How can a small binder grip a surface that mixes charged, aromatic and backbone groups? The target here, a zinc-ribbon domain-containing protein from Phaeocystidibacter, offers strands carrying both charges beside loops rich in cysteines and aromatic rings. A partner must cover the greasy parts while satisfying the polar groups it buries.

The target sequence is: MIFFFSIGDRRHNDHGPLDEELCPFCNESHFRVLSLVRYWVTVFFIPILPYRTIWVSRCTYCSGETEIEEGELPHLKSRSDILQKAVDEDWSEEQLEDALNQSRHL

The starting binder, a nanobody, is: QVQLQESGGGLVQAGGSLRLSCAASGSIFSIDAMGWYRQAPGKQREFVAISFDDNTKYAGSVKGRFTISRDNAKNTVYLQMNSLEPEDTAVYYCNVQVDTKPYWGQGTQVTVSA

Computed backbone of the complex, before any changes:
Amino acid sequence: MIFFFSIGDRRHNDHGPLDEELCPFCNESHFRVLSLVRYWVTVFFIPILPYRTIWVSRCTYCSGETEIEEGELPHLKSRSDILQKAVDEDWSEEQLEDALNQSRHL
Amino acid sequence: QVQLQESGGGLVQAGGSLRLSCAASGSIFSIDAMGWYRQAPGKQREFVAISFDDNTKYAGSVKGRFTISRDNAKNTVYLQMNSLEPEDTAVYYCNVQVDTKPYWGQGTQVTVSA
């Protein structure tokens, strides 16, 4: 039986925004996106086996990605949720700073 | 290990065209993105163009003049550079991201004379 398969099929799901940072790829400060990336084995064009899952920070300008360490992930997820809410609800700069400070202390 | 082979640079007069190529080889399970950056003398490396997923992005200074494309069967990315200006003079670097790890080419010189 002949099987058609491929390795390294990449799927991503953007979680939300992150802060503006200097990008190591383009040397400009741009907002970043927190994104989940999954790599799959694909058989007959159907992804069937996930073999790697990572989180990345991606530059919104040049799309360069940096892998995020698992220890940082809970903080970055919380920060991303706050930033997304600030955009969705059109928060003032003061409202955003207050929310970010509260998340930092607990 | 991933190796990058860049080609297509050189000297051209203003208004001219060049096509850069970058072929990736080695232990490649997944190519996340392929793109071009450049560094002019005395300046920091800057973004030119990237192809990731089914999308492309361009730096504002090259939009409409440069076109990125890729041949996934050959793991090769191209940069077609038209209407070249002396300000485009730089070393052009290919960047290929494999499993979120970036690999950089050695660079190819592009010189645009007035």

All structures and binding effects described here come from computation, and none from experiment. Residues are numbered sequentially along each chain, without an antibody numbering scheme. Mutations are always in the binder, and each candidate is compared with the parent, the best design so far.

What follows from T to I at position 56, a CDR2 residue with no steady target contact? The mutation is expected to enhance affinity and is carried forward. The isoleucine makes no steady contact either, but binder F52 now also packs against target R58. The benefit may be indirect, perhaps through a shift in the loop.

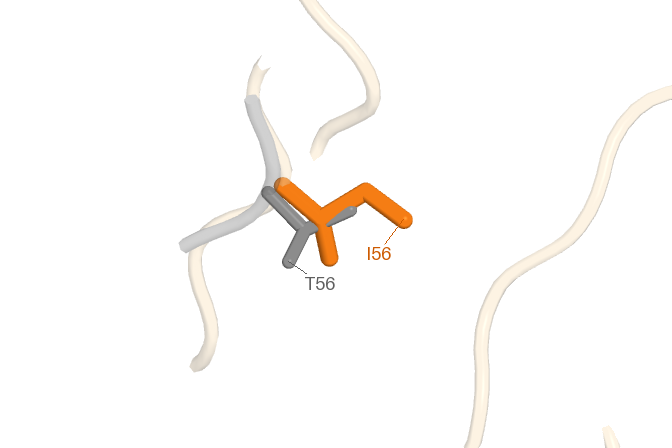
T to I at position 56, with no target residue near enough to draw; close-ups show old side chains in gray, new ones in orange and target residues in blue. These views use one predicted model apiece and draw its polar contacts as dashes; the discussion ignores those that don't recur across predictions.

How does a candidate fare with I to L at position 50, F to D at 52 and A to L at 59? In CDR2, I50 rests on target C62 and S63, F52 lies against H12, R58, S63 and E65, and A59 only grazes Y61. It ranks far lower, with no reliable binding pose. An aspartate near target E65 could be repelled, but the mutations cannot be judged separately.

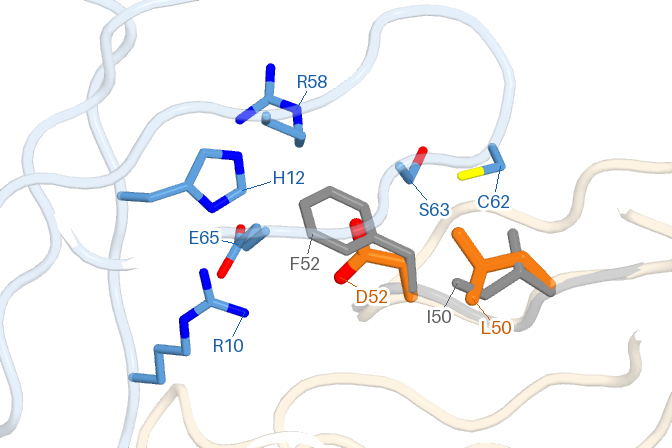
F to D at 52 and I to L at 50, overlaid on the parent's pose near target H12, R58, C62, S63 and E65.

What about S to E at position 30, with I to L at 50? S30, in CDR1, hydrogen-bonds to the target's G8 backbone and touches Y39, while I50 contacts C62 and S63. The pair scores far below the parent and cannot be placed confidently. Leucine at 50, shared with the previous candidate, is a suspect, although neither tests it alone.

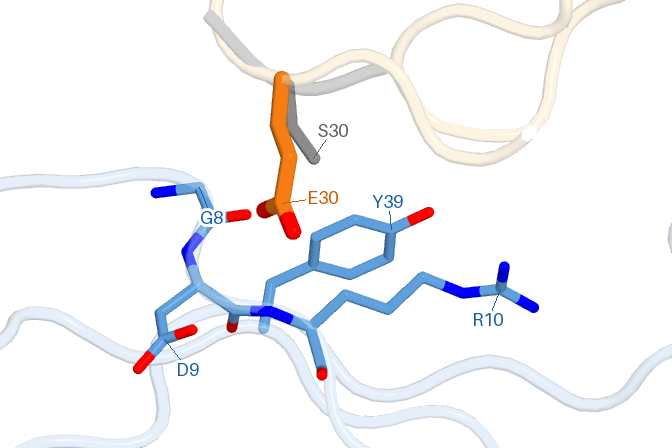
S to E at 30, overlaid on the parent's pose near target G8, R10 and Y39.

Next come F to Y at position 52, D to N at 53 and T to G at 100: what is their effect? F52 covers the target patch around S63, and D53 forms a salt bridge with R10 and a hydrogen bond with H12. T100, in CDR3, packs on I54 and V56 and hydrogen-bonds to E67. The set is predicted to be strongly deleterious, and the pose becomes uncertain. Losing D53's charge or T100's side chain could each contribute.

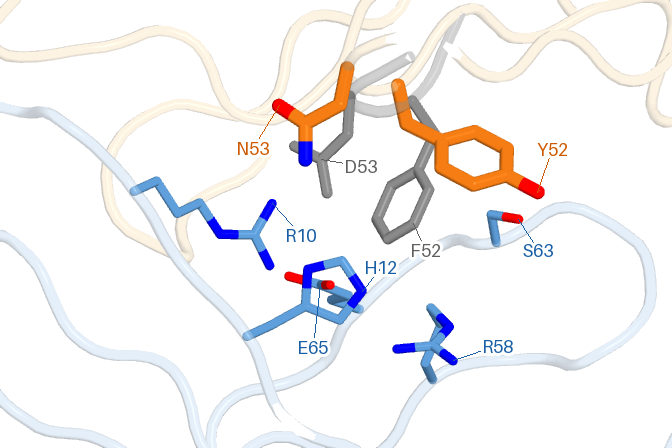
F to Y at 52 and D to N at 53, overlaid on the parent's pose near target R10, H12, R58 and E65.

What does S to D at position 30 do alone, given the serine's contacts with target G8 and Y39? It is expected to reduce affinity. The aspartate still touches G8 but loses the hydrogen bond and the Y39 contact, and binder T100 leaves target I54. In this parent, nothing appears to make up for those losses.

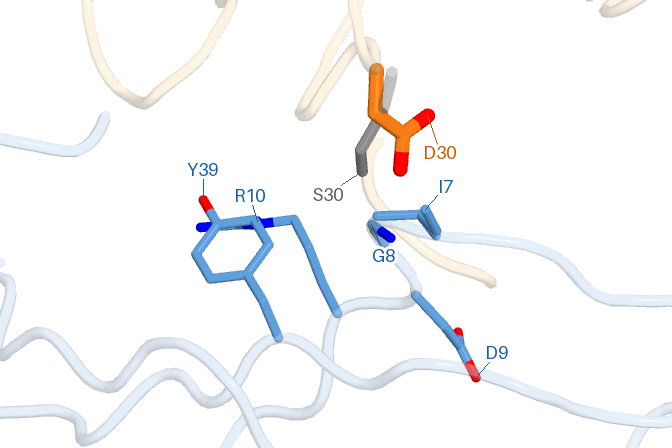
S to D at 30, beside target I7, G8 and Y39.

How is P to V at position 102 received, where the CDR3 proline lies against target F25? The candidate ranks far lower and has no dependable pose. Valine is also nonpolar, so the proline probably supplies something more, such as a ring that fits F25 or a backbone constraint that shapes CDR3.

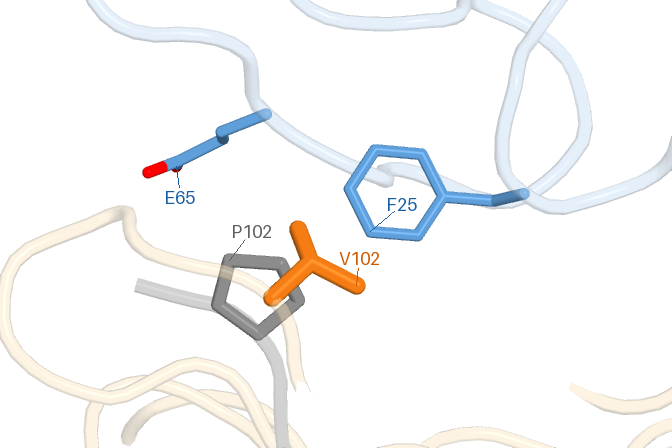
P to V at 102, near target F25 and E65.

What happens with I to Y at position 50 and K to N at 57? I50 sits on target C62 and S63, and K57 hydrogen-bonds to S63 and the T60 backbone. This candidate scores far below the parent, its placement unresolved. Tyrosine may crowd the target loop, or asparagine may be too short to reach it.

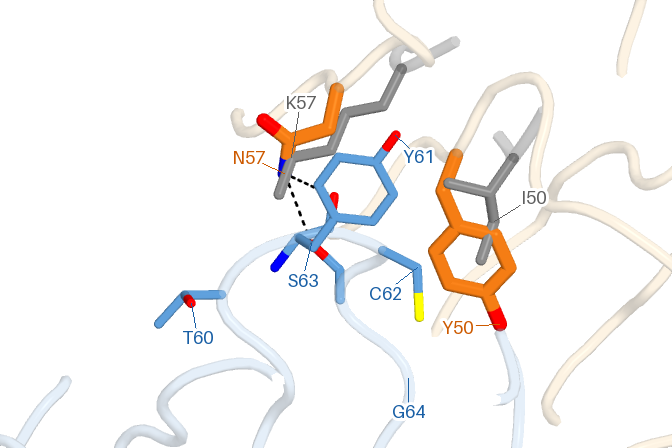
K to N at 57 and I to Y at 50, near target T60, C62 and S63.

Where does a candidate land with S to D at position 30, F to R at 52 and T to Y at 100? The original residues contact target G8 and Y39, the patch around S63, and I54, V56 and E67, respectively. It ranks far lower, with no trustworthy pose. The aspartate already carries a predicted cost in this parent, and tyrosine may be too bulky at 100, so little can be concluded about the arginine.

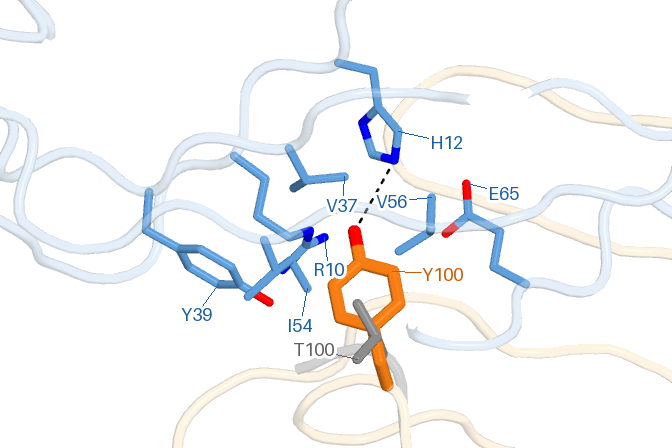
T to Y at 100, near target Y39, I54, V56 and E65.

And F to R at position 52, with D to E at 99? F52 packs on target H12, R58, S63 and E65, while D99, in CDR3, barely reaches Y39 and the target's R52. The pair is expected to enhance affinity greatly, and both mutations enter the parent. The new arginine forms a salt bridge with target E65 and hydrogen-bonds to the S63 backbone, despite lying near positive R10. E99 packs on Y39, hydrogen-bonds to Y51, and engages target R52 through a salt bridge and a backbone hydrogen bond. Better charge pairing and longer reach plausibly share the credit.

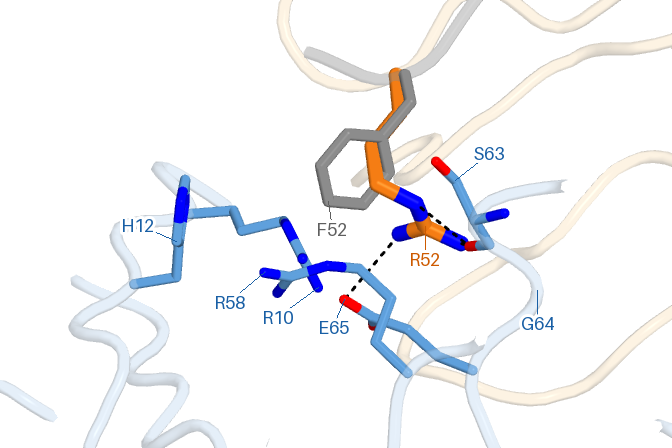
F to R at 52, among target R10, H12, R58, S63 and E65.

What comes of Q to E at position 97 and T to F at 100? In CDR3, Q97 packs on target F25 and hydrogen-bonds to the E65 backbone, while T100 contacts I54 and E67. The combination is predicted to be highly deleterious, leaving the pose in doubt. Glutamate lacks glutamine's side-chain hydrogen-bond donor, and phenylalanine may not fit; either could be responsible.

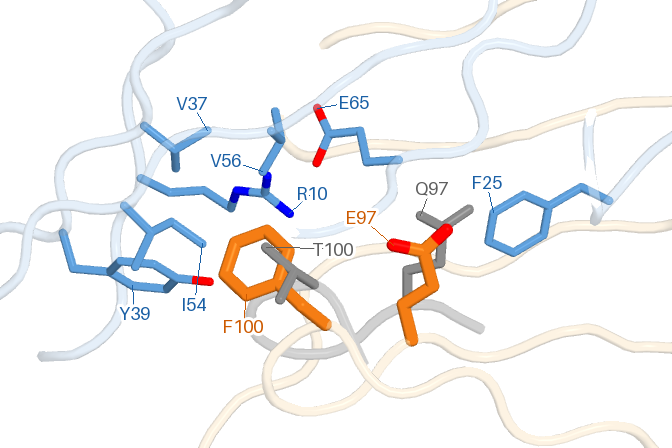
T to F at 100 and Q to E at 97, near target F25, I54, V56 and E65.

Does K to R at position 57 matter, given the lysine's hydrogen bonds to target T60 and S63? It is predicted to be neutral, and the parent keeps lysine. Arginine bonds to the backbone of T60 and Y61, suggesting that either long donor can serve this loop.

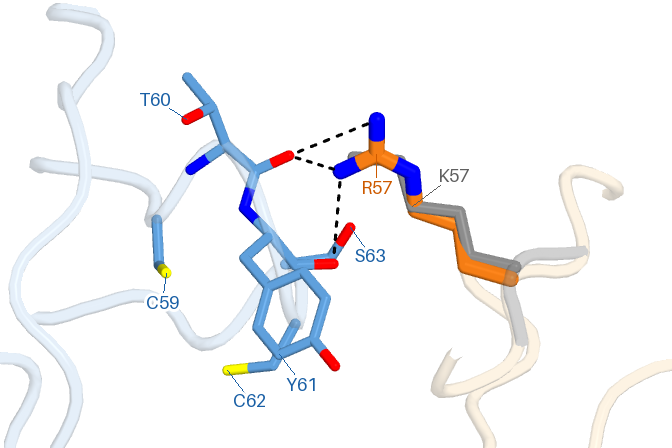
K to R at 57, beside target T60, Y61 and S63.

What is the effect of E to D at position 99, where the glutamate engages target Y39, Y51 and R52? The candidate scores below the parent. Aspartate only brushes Y39 and R52, losing the hydrogen bonds and salt bridge. Since the charge is unchanged, glutamate's extra methylene probably provides the necessary reach.

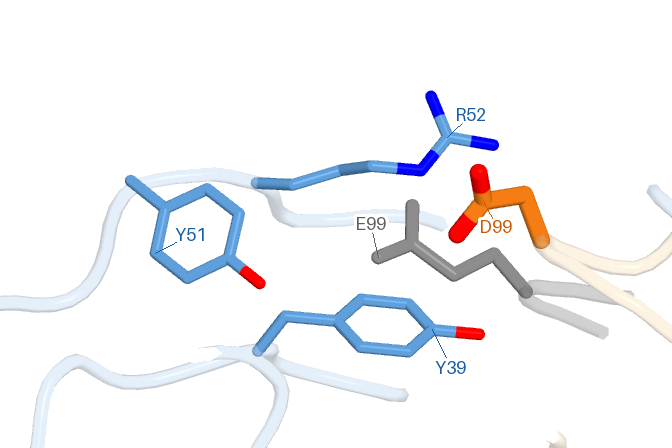
E to D at 99, beside target Y39, Y51 and R52.

How about T to S at position 100, which contacts target I54 and E67? The candidate ranks about level with the parent, which stays unchanged. Serine hydrogen-bonds to Y39 and E65 instead, apparently an even trade.

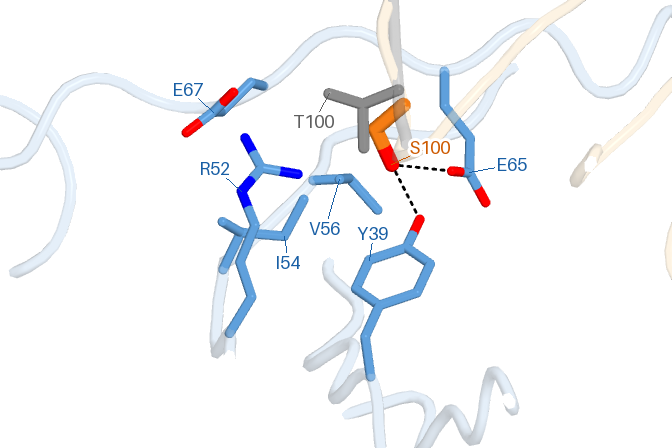
T to S at 100, near target Y39, I54, E65 and E67.

What if S to D at position 30, D to G at 54 and T to S at 100 come together? S30 contacts target G8 and Y39, D54 in CDR2 has no steady partner, and T100 contacts I54 and E67. The trio is predicted to be beneficial and becomes the parent. D30 makes a backbone-to-backbone hydrogen bond with target I7, S100 bonds to R10, Y39 and E65, and G54 remains out of steady contact. Binder F29 and E99 gain packing on Y51, although the salt bridges from D32 to target R10 and from E99 to target R52 disappear. Neither D30 nor S100 helps alone in earlier parents, so the gain may come from the glycine or from the combination.

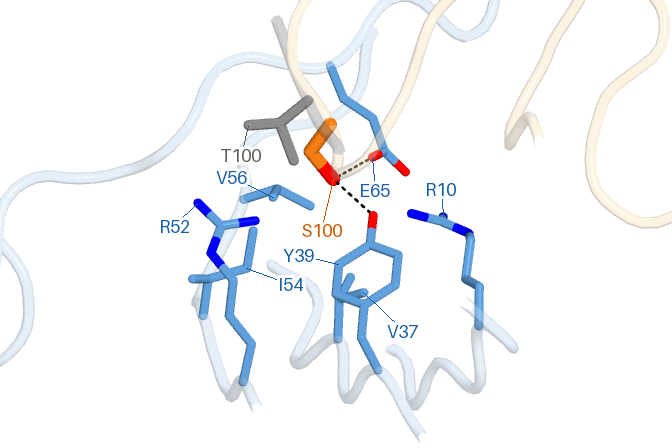
T to S at 100, among target R10, Y39 and E65.

How do D to L at position 32, R to N at 52 and P to T at 102 perform? D32, in CDR1, packs on target R10 and Y39 and hydrogen-bonds to the latter, binder R52 pairs with E65, and P102 rests on F25. The candidate ranks far lower, and no convincing pose emerges. It removes two charges and a proline already sensitive to replacement, so the cause cannot be singled out.

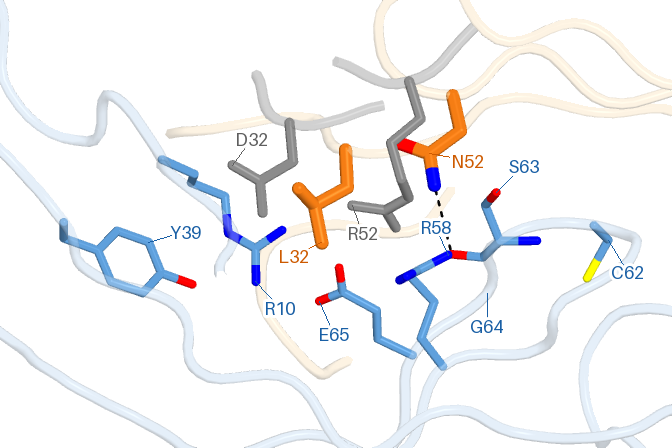
R to N at 52 and D to L at 32, near target R10, Y39, S63 and E65.

What does D to G at position 32 do, given that aspartate's contacts with target R10 and Y39? It is expected to reduce affinity sharply. Glycine scarcely touches R10, the bond from binder D30 to I7 is lost, and binder F29 and E99 no longer pack on Y51, although E99 regains its salt bridge. The aspartate seems to hold neighbouring contacts in place as well as making its own.

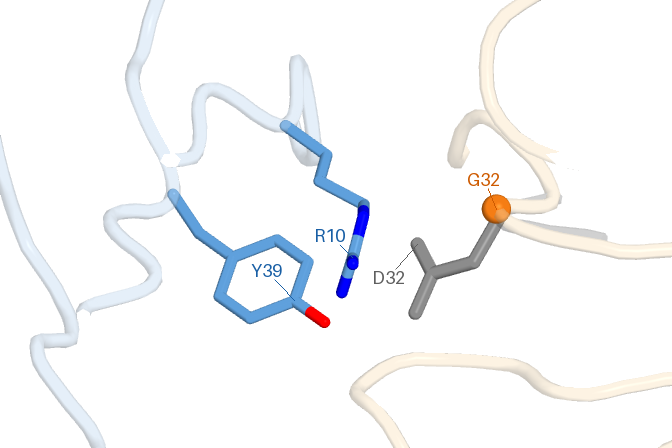
D to G at 32, beside target R10 and Y39.

The best design overall ranks far higher than the start and has a confidently predicted interface. It carries S to D at position 30, F to R at 52, D to G at 54, T to I at 56, D to E at 99 and T to S at 100.

Its sequence is: QVQLQESGGGLVQAGGSLRLSCAASGSIFDIDAMGWYRQAPGKQREFVAISRDGNIKYAGSVKGRFTISRDNAKNTVYLQMNSLEPEDTAVYYCNVQVESKPYWGQGTQVTVSA

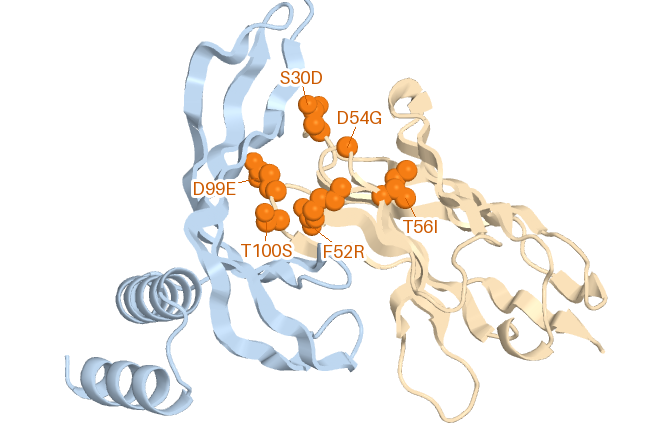
The final complex, with the target in pale blue, the binder in pale orange and side chains that differ from the start as orange spheres.

For this target, the predictions favor close packing on the loops and well-placed polar groups on the strands. Target F25 is covered by binder P102, Y37, N95, Q97 and W104, with proline strongly preferred to valine at 102. Binder F47, I50 and a long donor at 57, lysine or arginine, meet the target's T60 to S63 stretch. On the strands, the best-supported choices are aspartate at 32 for target R10 and Y39, and glutamate at 99 to reach Y39, Y51 and R52. Binder R52 facing E65, D53 facing R10 and H12, and a small hydroxyl side chain at 100 complete the favored pattern.

The predictions argue against shortening the side chain at 99, stripping it at 32 or disturbing the proline at 102. Replacing I50 and putting an aromatic ring at 100 also look risky, though both appear only alongside other mutations. Aspartate at 30 is favored only in combination, so it should be judged together with its surroundings.